Designing a minibinder for a DUF6438 protein

The target is a DUF6438 domain-containing protein from Flavobacteriaceae.

Target sequence: MKYYIISLISVLIMSCKSSHLSPKDSLVSISKNPCLKYCEVYDLHIYSDGTFVYKGVLNVDKKGTYQGQISKEALSEIKALLEKIPQEHTPIKGRDIASITIKYKSVNNTYKYNNIYLKDINSFAAEIVKSIP

Starting binder sequence: SPDWEAERERRLRELARRMRRAIRRAARSPRLRAQLEEIARAYGMRDLEQLIDLLGMAIQEEHPGFARVLRDAAEILREAGDPELADEIEEALQ

Structure prediction before any mutation:
Amino acid sequence: MKYYIISLISVLIMSCKSSHLSPKDSLVSISKNPCLKYCEVYDLHIYSDGTFVYKGVLNVDKKGTYQGQISKEALSEIKALLEKIPQEHTPIKGRDIASITIKYKSVNNTYKYNNIYLKDINSFAAEIVKSIP
Amino acid sequence: SPDWEAERERRLRELARRMRRAIRRAARSPRLRAQLEEIARAYGMRDLEQLIDLLGMAIQEEHPGFARVLRDAAEILREAGDPELADEIEEALQ
Repeated sequence: MKYYIISLISVLIMSCKSSHLSPKDSLVSISKNPCLKYCEVYDLHIYSDGTFVYKGVLNVDKKGTYQGQISKEALSEIKALLEKIPQEHTPIKGRDIASITIKYKSVNNTYKYNNIYLKDINSFAAEIVKSIP
Repeated sequence: SPDWEAERERRLRELARRMRRAIRRAARSPRLRAQLEEIARAYGMRDLEQLIDLLGMAIQEEHPGFARVLRDAAEILREAGDPELADEIEEALQ
């Protein structure tokens, strides 16, 4: 199932033109956060029309801002995954623990990156990032 | 709704400006500067200026993923004599 969906991600990378795309208007924002283990740091904003904006900040191969498009099928997949995220979360106290922040609808929570309920969301985001040239 | 959102945004911009000034003031002490630079390095940041820029952005954008970095910086500000500001910074992303 998920491999079919991943293969449907068609990314058309355009030069950065995110001056009128506000993160507040995104359908979902997925952020990998700083940690004391040289964690990758980026923000990924996905909009209702399938546009995505990636901002690579620290410890990433691709630094800076990139924009692209995901298919309608991929957008449907991520929406379905987001409806299943845990509503409760435990504060992350270890400074070396990799974490991810997901902002979706009324949810704005930070989770351990290896949270088993986030596996498919993490894979989806990683495939988008991998697709950026 | 709109009025209080605008006021919240203004308050966060002011808090970020106060934090940036306080970090630069603390960094006039060689000992505190070394501690701030160690925080930056430990998270993989290039230097103190990048730390200041990212923390300022994190406050203004209300980015909860930077809470641990903000707490580390706030402890240095507390040591520098700014415990009230340190408390405000730690609470901004809760």

All structures and binding effects here are computed predictions, not experimental measurements.

What do Met57Glu and Gly65Ala do to the starting binder? Its Met57 makes no stable contact, while Gly65, in a loop, grazes target Asn33, Pro34 and Thr101.

Prediction: The calculation strongly favors this mutant, which becomes the current lead. The binder shifts, with Ala65 making a backbone hydrogen bond to target Asp43 and Glu57 brushing target Val57. Binder Tyr43 loses several contacts, but Ala42 gains a backbone bond to target Leu36 and rests against target Arg95. Alanine may steady the loop, though neither substitution is tested alone.

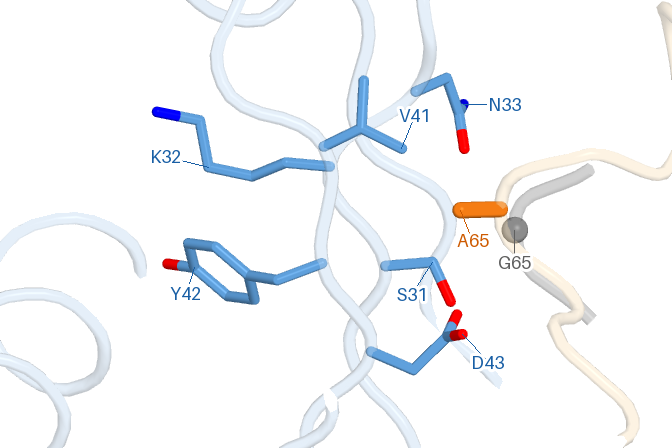
Gly65Ala near target Asn33 and Asp43, with the old binder laid onto the new pose (old side chain gray, new orange, target blue). Only one of the repeated predictions is pictured each time, with dashes for its possible hydrogen bonds; only those that persist from model to model count as bonds in the text.

What if Gln35Arg, Ile59Leu and Ala65Gly come together? Of the old residues, only Ala65 holds the target, at Asp43.

Prediction: Predicted affinity decreases sharply. Binder Arg35 and Leu59 make no lasting contact, and Gly65 loses the bond to target Asp43. A looser loop may contribute, but so may the two helix substitutions.

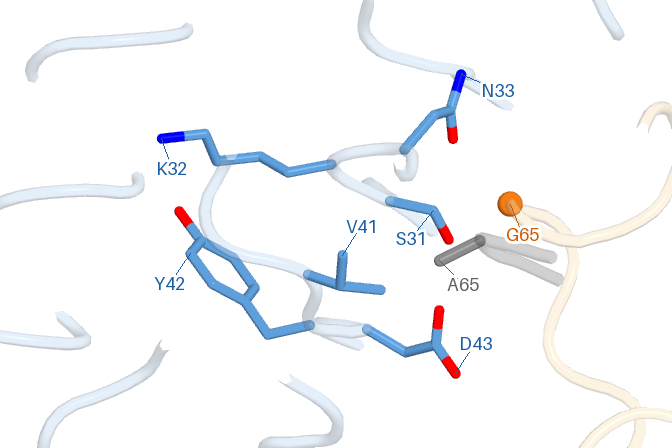
Ala65Gly beside target Ser31, Asn33 and Asp43.

How does the binder fare with Glu38Gln, Tyr43Val and Gln50Trp? Its Tyr43 lies against target Pro34 and Arg95, while Glu38 and Gln50 skim target Arg95 and Leu58, respectively.

Prediction: This is a much poorer predicted binder, and it cannot be placed reliably on the target. Valine may be too small to replace the aromatic ring, although any of the three substitutions could be responsible.

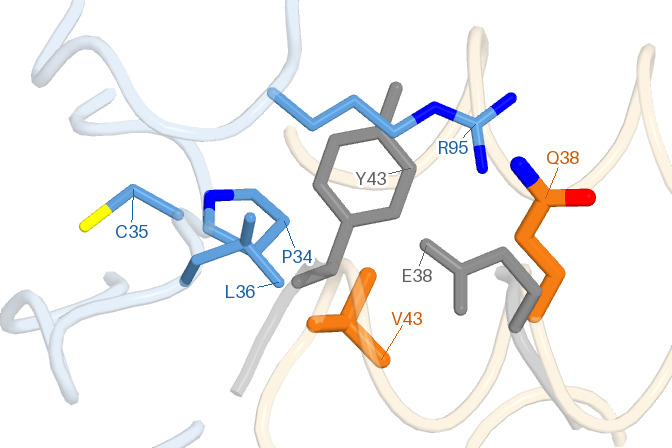
Tyr43Val and Glu38Gln with target Pro34, Leu36 and Arg95.

Do Glu5Lys and Glu62Gln matter? Binder Glu5, in the first helix, lightly touches target Ser22, and loop residue Glu62 grazes target Pro23 and Asp43.

Prediction: Computed affinity is about the same, so the current lead stays. Both new residues make only glancing contacts, which may explain the tolerance, even though binder His63 loses its hydrogen bond to target Asp43.

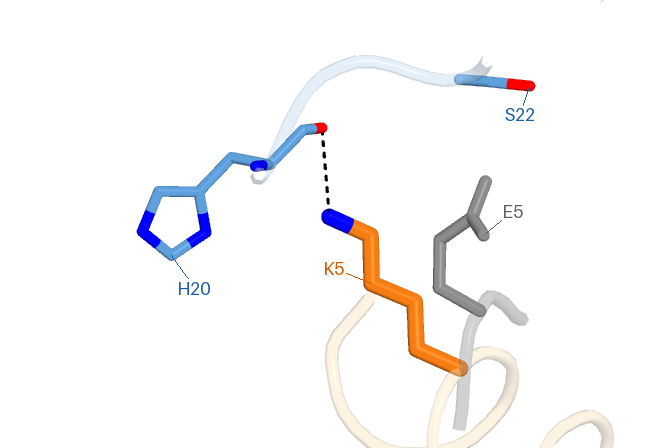
Glu5Lys near target His20 and Ser22.

What about Pro64Ile with Ala65Gly? In this binder loop, Pro64 sits against target Asp43 and His45, next to the backbone bond made by Ala65.

Prediction: The calculation has no real preference, and neither substitution is kept. Ile64 settles against target Ser29, Ser31 and Thr101, and Gly65 makes a backbone bond to target Ser31. These replacement contacts may offset the loss of alanine.

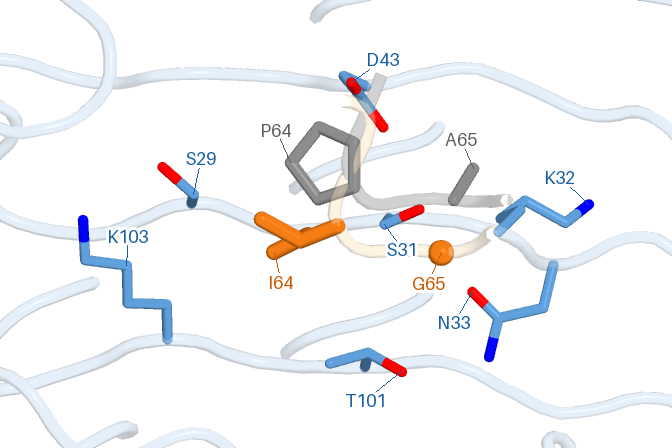
Pro64Ile and Ala65Gly with target Ser29, Ser31, Asp43 and Thr101.

What happens with Arg68Ala? From the binder's fourth helix, Arg68 hydrogen-bonds to the backbone of target Gly94.

Prediction: Modelled affinity holds level, leaving the current lead in place. Ala68 has no stable contact, while binder Tyr43 gains a hydrogen bond to target Arg95. The arginine's bond appears dispensable or replaceable.

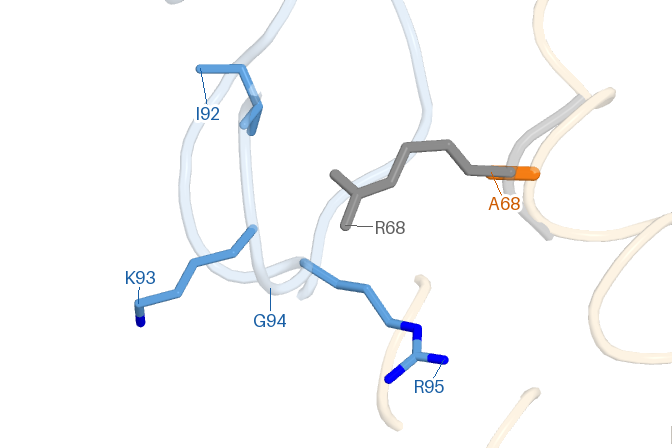
Arg68Ala beside target Gly94 and Arg95.

How does Ala65Glu play out? It puts a long, acidic side chain where the binder makes a backbone bond to target Asp43.

Prediction: The mutant is heavily disfavored by the calculation, which finds no trustworthy binding arrangement. Glutamate probably crowds this close approach and is repelled by the target's aspartate.

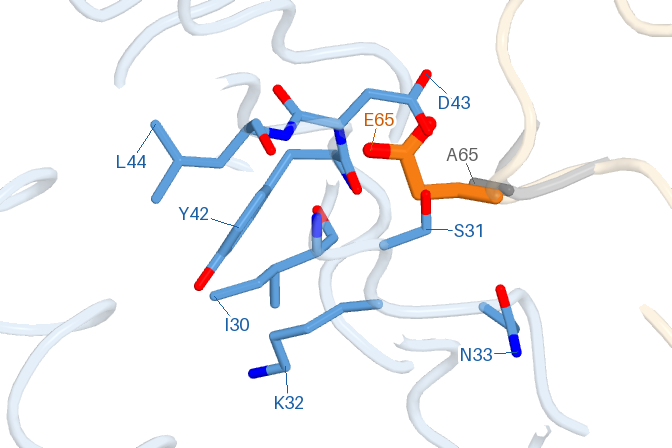
Ala65Glu laid onto the earlier design's pose, near target Ser31, Tyr42 and Asp43.

And Glu5Gln alone? This removes a charge from a binder residue that just reaches target Ser22.

Prediction: Predicted binding is essentially unchanged, and the substitution is not retained. Gln5 has no regular partner, consistent with a peripheral position.

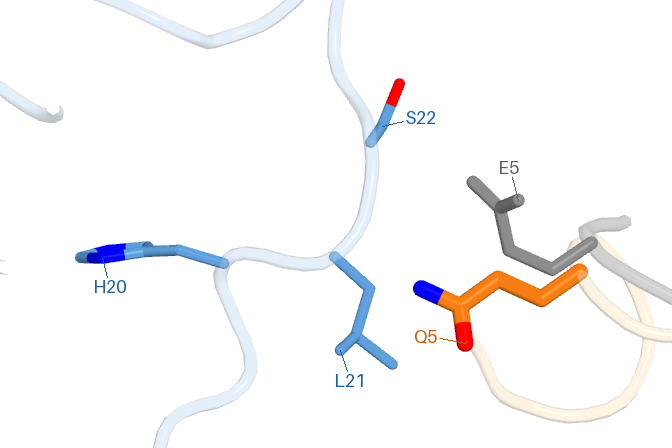
Glu5Gln near target His20, Leu21 and Ser22.

What comes of Pro2Leu, Glu5Ile and Ala42Leu? Binder Pro2 has no stable contact and Glu5 grazes target Ser22, whereas Ala42, in the second helix, bonds to the backbone of target Leu36 and leans on target Arg95.

Prediction: The mutant is a comparable predicted binder, so the current lead stands. Leu2 stays free, Ile5 brushes target His20, and Leu42 keeps both of alanine's contacts. A bond between backbones can plausibly survive a change of side chain.

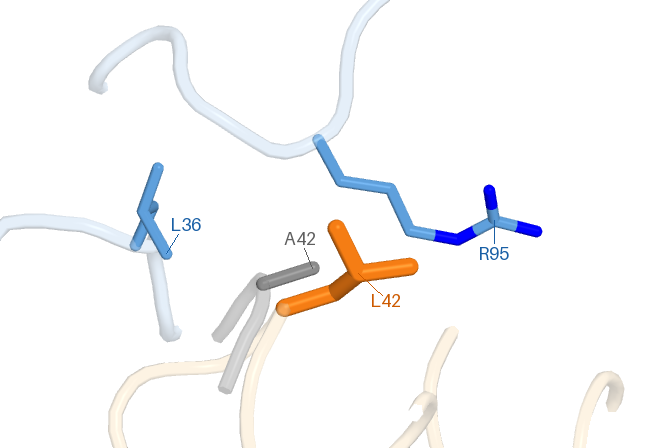
Ala42Leu with target Leu36 and Arg95.

Where do Glu61Gly and Arg68Gln take the design? Binder Glu61, at the end of the third helix, makes a backbone hydrogen bond to target Lys55, and Arg68 bonds to target Gly94.

Prediction: There is a large decrease in predicted affinity. Neither new residue holds the target, the binder moves, and its Ala42 and Gly44 lose their backbone bonds to target Leu36 and Cys35. Since Arg68Ala is tolerated, glycine loosening the helix is the likelier cause.

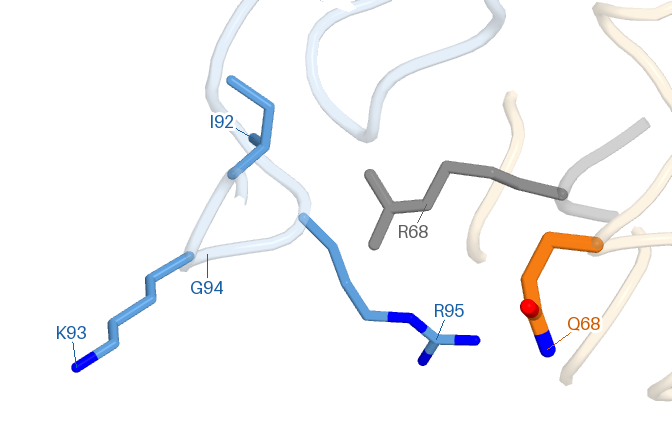
Arg68Gln beside the target loop from Ile92 to Arg95.

What does His63Ser change? Binder His63, in a loop, hydrogen-bonds to target Asp43 and lies against target Lys55 and Val57.

Prediction: Predicted affinity increases, making this mutant the current lead. Ser63 keeps the hydrogen bond with less bulk. Binder Glu61 gains a salt bridge to target Lys55, Glu62 meets target Pro23 and Met45 meets target Pro34, though Leu54 leaves target Leu58. The smaller side chain may let its neighbors settle closer.

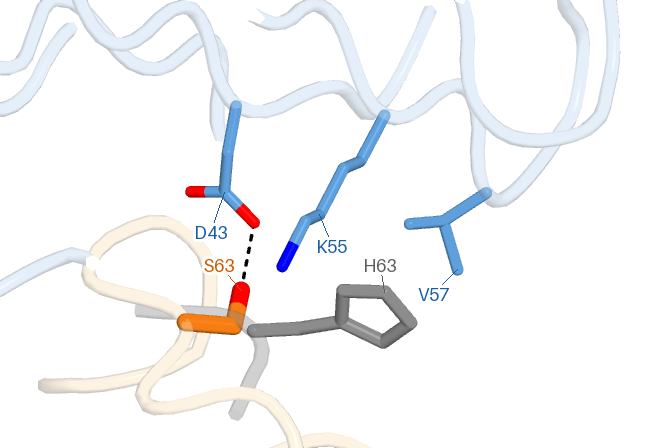
His63Ser with target Asp43, Lys55 and Val57.

What is the effect of Gly44Tyr? This glycine, in a binder loop, pairs backbone to backbone with target Cys35.

Prediction: The calculation strongly disfavors it. Tyr44 presses against target Leu36, Lys37 and Tyr38, but the binder shifts, losing the bond to target Cys35 and both contacts of its own Ala42. The ring seems to add packing at the cost of a close backbone fit.

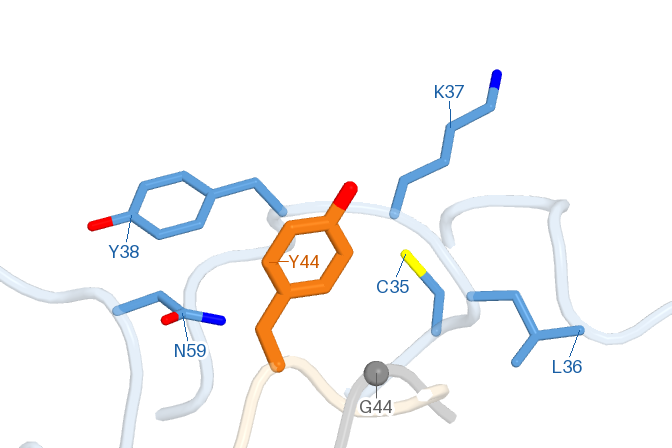
Gly44Tyr among target Cys35, Leu36, Lys37 and Tyr38.

How do Glu5Ala, Glu61Asp and Arg68Gln compare with the current lead? Binder Glu5 skims target His20, Glu61 pairs with target Lys55, and Arg68 bonds to the backbone of target Ile92 and Gly94.

Prediction: They come out about even in the calculation and are not carried forward. Ala5 and Gln68 lack stable contacts, but Asp61 preserves the salt bridge. Tolerance of Gln68 here adds to the suspicion that Glu61Gly drives the earlier decrease.

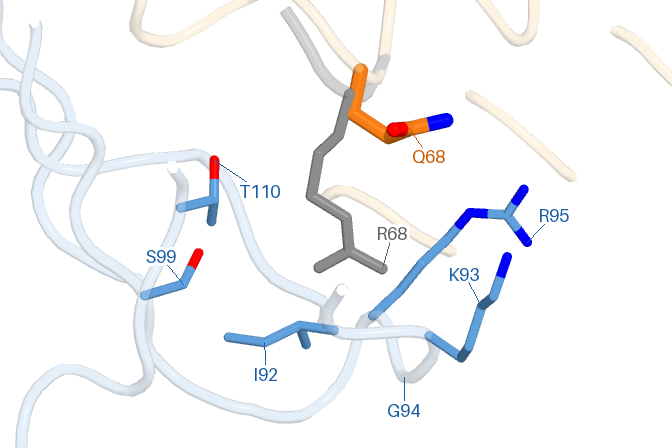
Arg68Gln near target Ile92, Gly94 and Ser99.

What follows from Ser63Glu plus Asp72Tyr? Binder Ser63 bonds to target Asp43, and Asp72, in the fourth helix, forms a salt bridge with target Arg95.

Prediction: The result is a far poorer predicted binder, with no dependable placement on the target. One substitution puts an acid beside an acid and the other removes a charge pair, so either or both could be to blame.

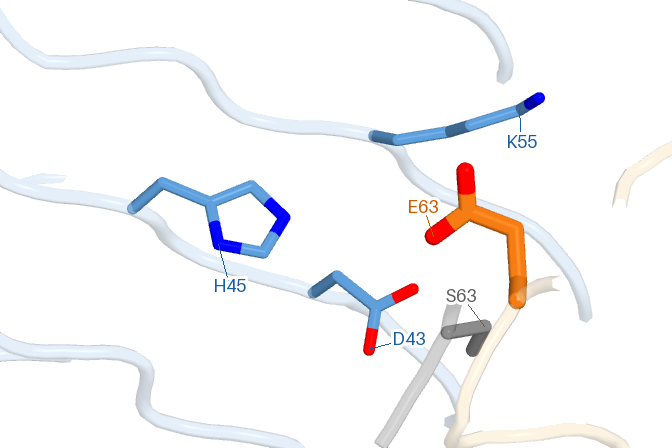
Ser63Glu with target Asp43, His45 and Lys55.

How is Arg68Trp received? It swaps the binder's hydrogen-bond donor to target Ile92 and Gly94 for a broad aromatic ring.

Prediction: Predicted affinity decreases. Trp68 rests on target Lys93 without those bonds, and binder Met45 parts from target Pro34. Alanine and glutamine also give up arginine's bonding and are tolerated, so bulk is the more plausible problem.

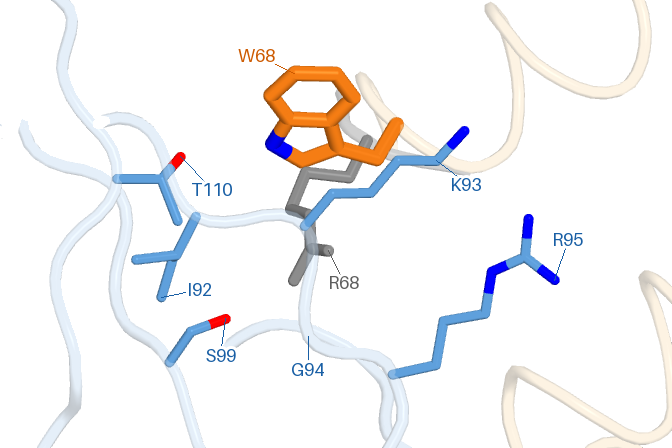
Arg68Trp beside target Ile92, Lys93 and Gly94.

What do the helix substitutions Arg31Glu, Ile39Leu and Leu93Ala do together? Binder Arg31 has no stable contact, Ile39 grazes target Arg95, and Leu93 just reaches target Lys103 and Asn108.

Prediction: This is a better predicted binder, and all three enter the current lead. Glu31 and Ala93 have no regular partners, and Leu39 still only grazes target Arg95. Binder Leu54 regains target Leu58 while Met45 loses target Pro34. These contacts do not clearly explain the gain.

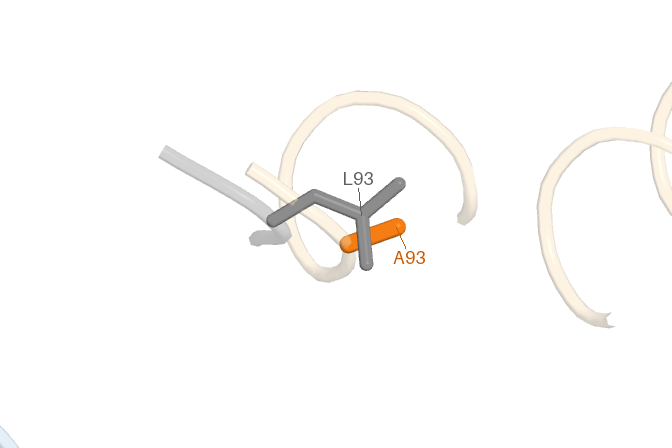
Leu93Ala, with no target residue close enough to draw.

Does Glu61Asp make a difference alone? It shortens the binder acid that pairs with target Lys55.

Prediction: Computed affinity hardly moves, and glutamate stays. Asp61 keeps the salt bridge and also nestles against the lysine, suggesting that either length of acid serves.

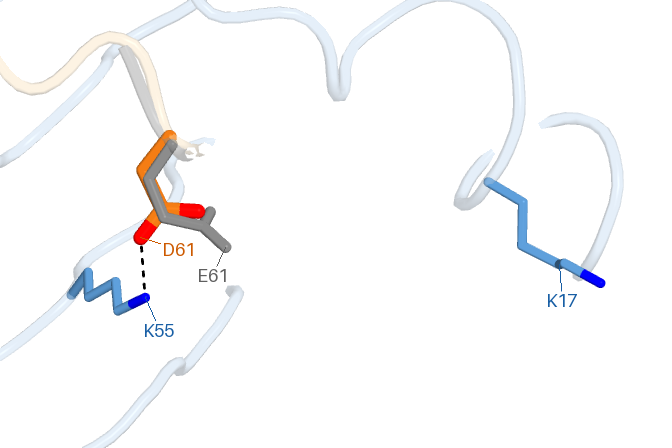
Glu61Asp with target Lys17 and Lys55.

What about Arg8Met? Binder Arg8, in the first helix, lies against target Lys24.

Prediction: The calculation neither favors nor disfavors it, so arginine remains. Met8 makes no lasting contact, and a touch between two positive residues may be worth little.

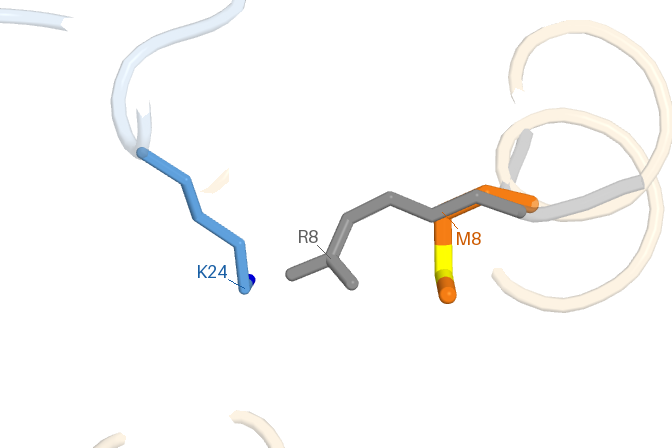
Arg8Met near target Lys24.

How do Ala42Leu and Phe66Pro combine? Binder Ala42 holds target Leu36 and Arg95, while loop residue Phe66 covers target Pro34, Val41 and Val57.

Prediction: Predicted affinity decreases steeply. Pro66 reaches only target Val57, and Leu42 touches target Leu36 without the backbone bond. Because Ala42Leu is tolerated in an earlier mutant, the likelier cause is proline, which removes the aromatic ring and constrains the loop.

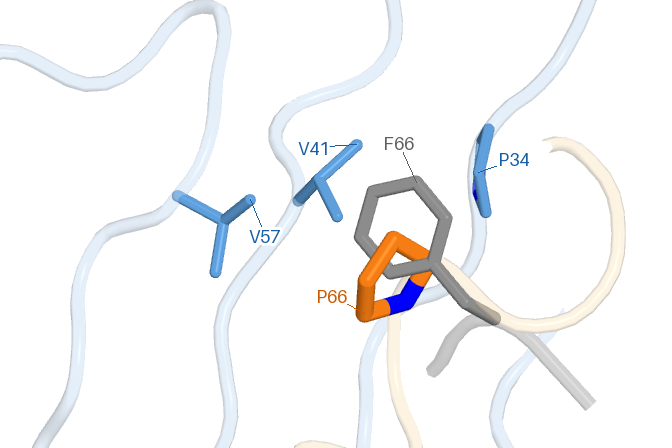
Phe66Pro with target Pro34, Val41 and Val57.

The best design overall carries Arg31Glu, Ile39Leu, Met57Glu, His63Ser, Gly65Ala and Leu93Ala. It is a far better predicted binder than the starting design, with a confidently modelled interface.

Final binder sequence: SPDWEAERERRLRELARRMRRAIRRAARSPELRAQLEELARAYGMRDLEQLIDLLGEAIQEESPAFARVLRDAAEILREAGDPELADEIEEAAQ

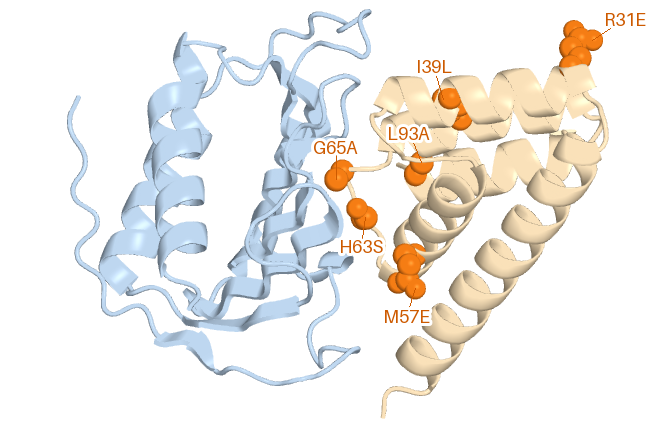
The final complex, with the target pale blue, the binder pale orange and side chains that differ from the start as orange spheres.

Against this target, the predictions favor a binder loop fitted closely to target Asp43, with a small hydrogen-bonding residue such as serine at binder position 63 and alanine at 65. Beside them, they favor an aromatic Phe66 over target Pro34, Val41 and Val57, and an acid of either length at binder position 61 for target Lys55.

A second anchor pairs the backbones of binder Ala42 and Gly44 with target Leu36 and Cys35. Binder Tyr43 and Asp72 engage target Arg95 and look worth keeping, though neither is changed in isolation. Binder positions 5 and 8 appear permissive, and 68 can do without arginine. The calculations argue against glutamate at 65 and bulky rings at 44 or 68 and, less certainly, against glutamate at 63, glycine at 61 and proline at 66.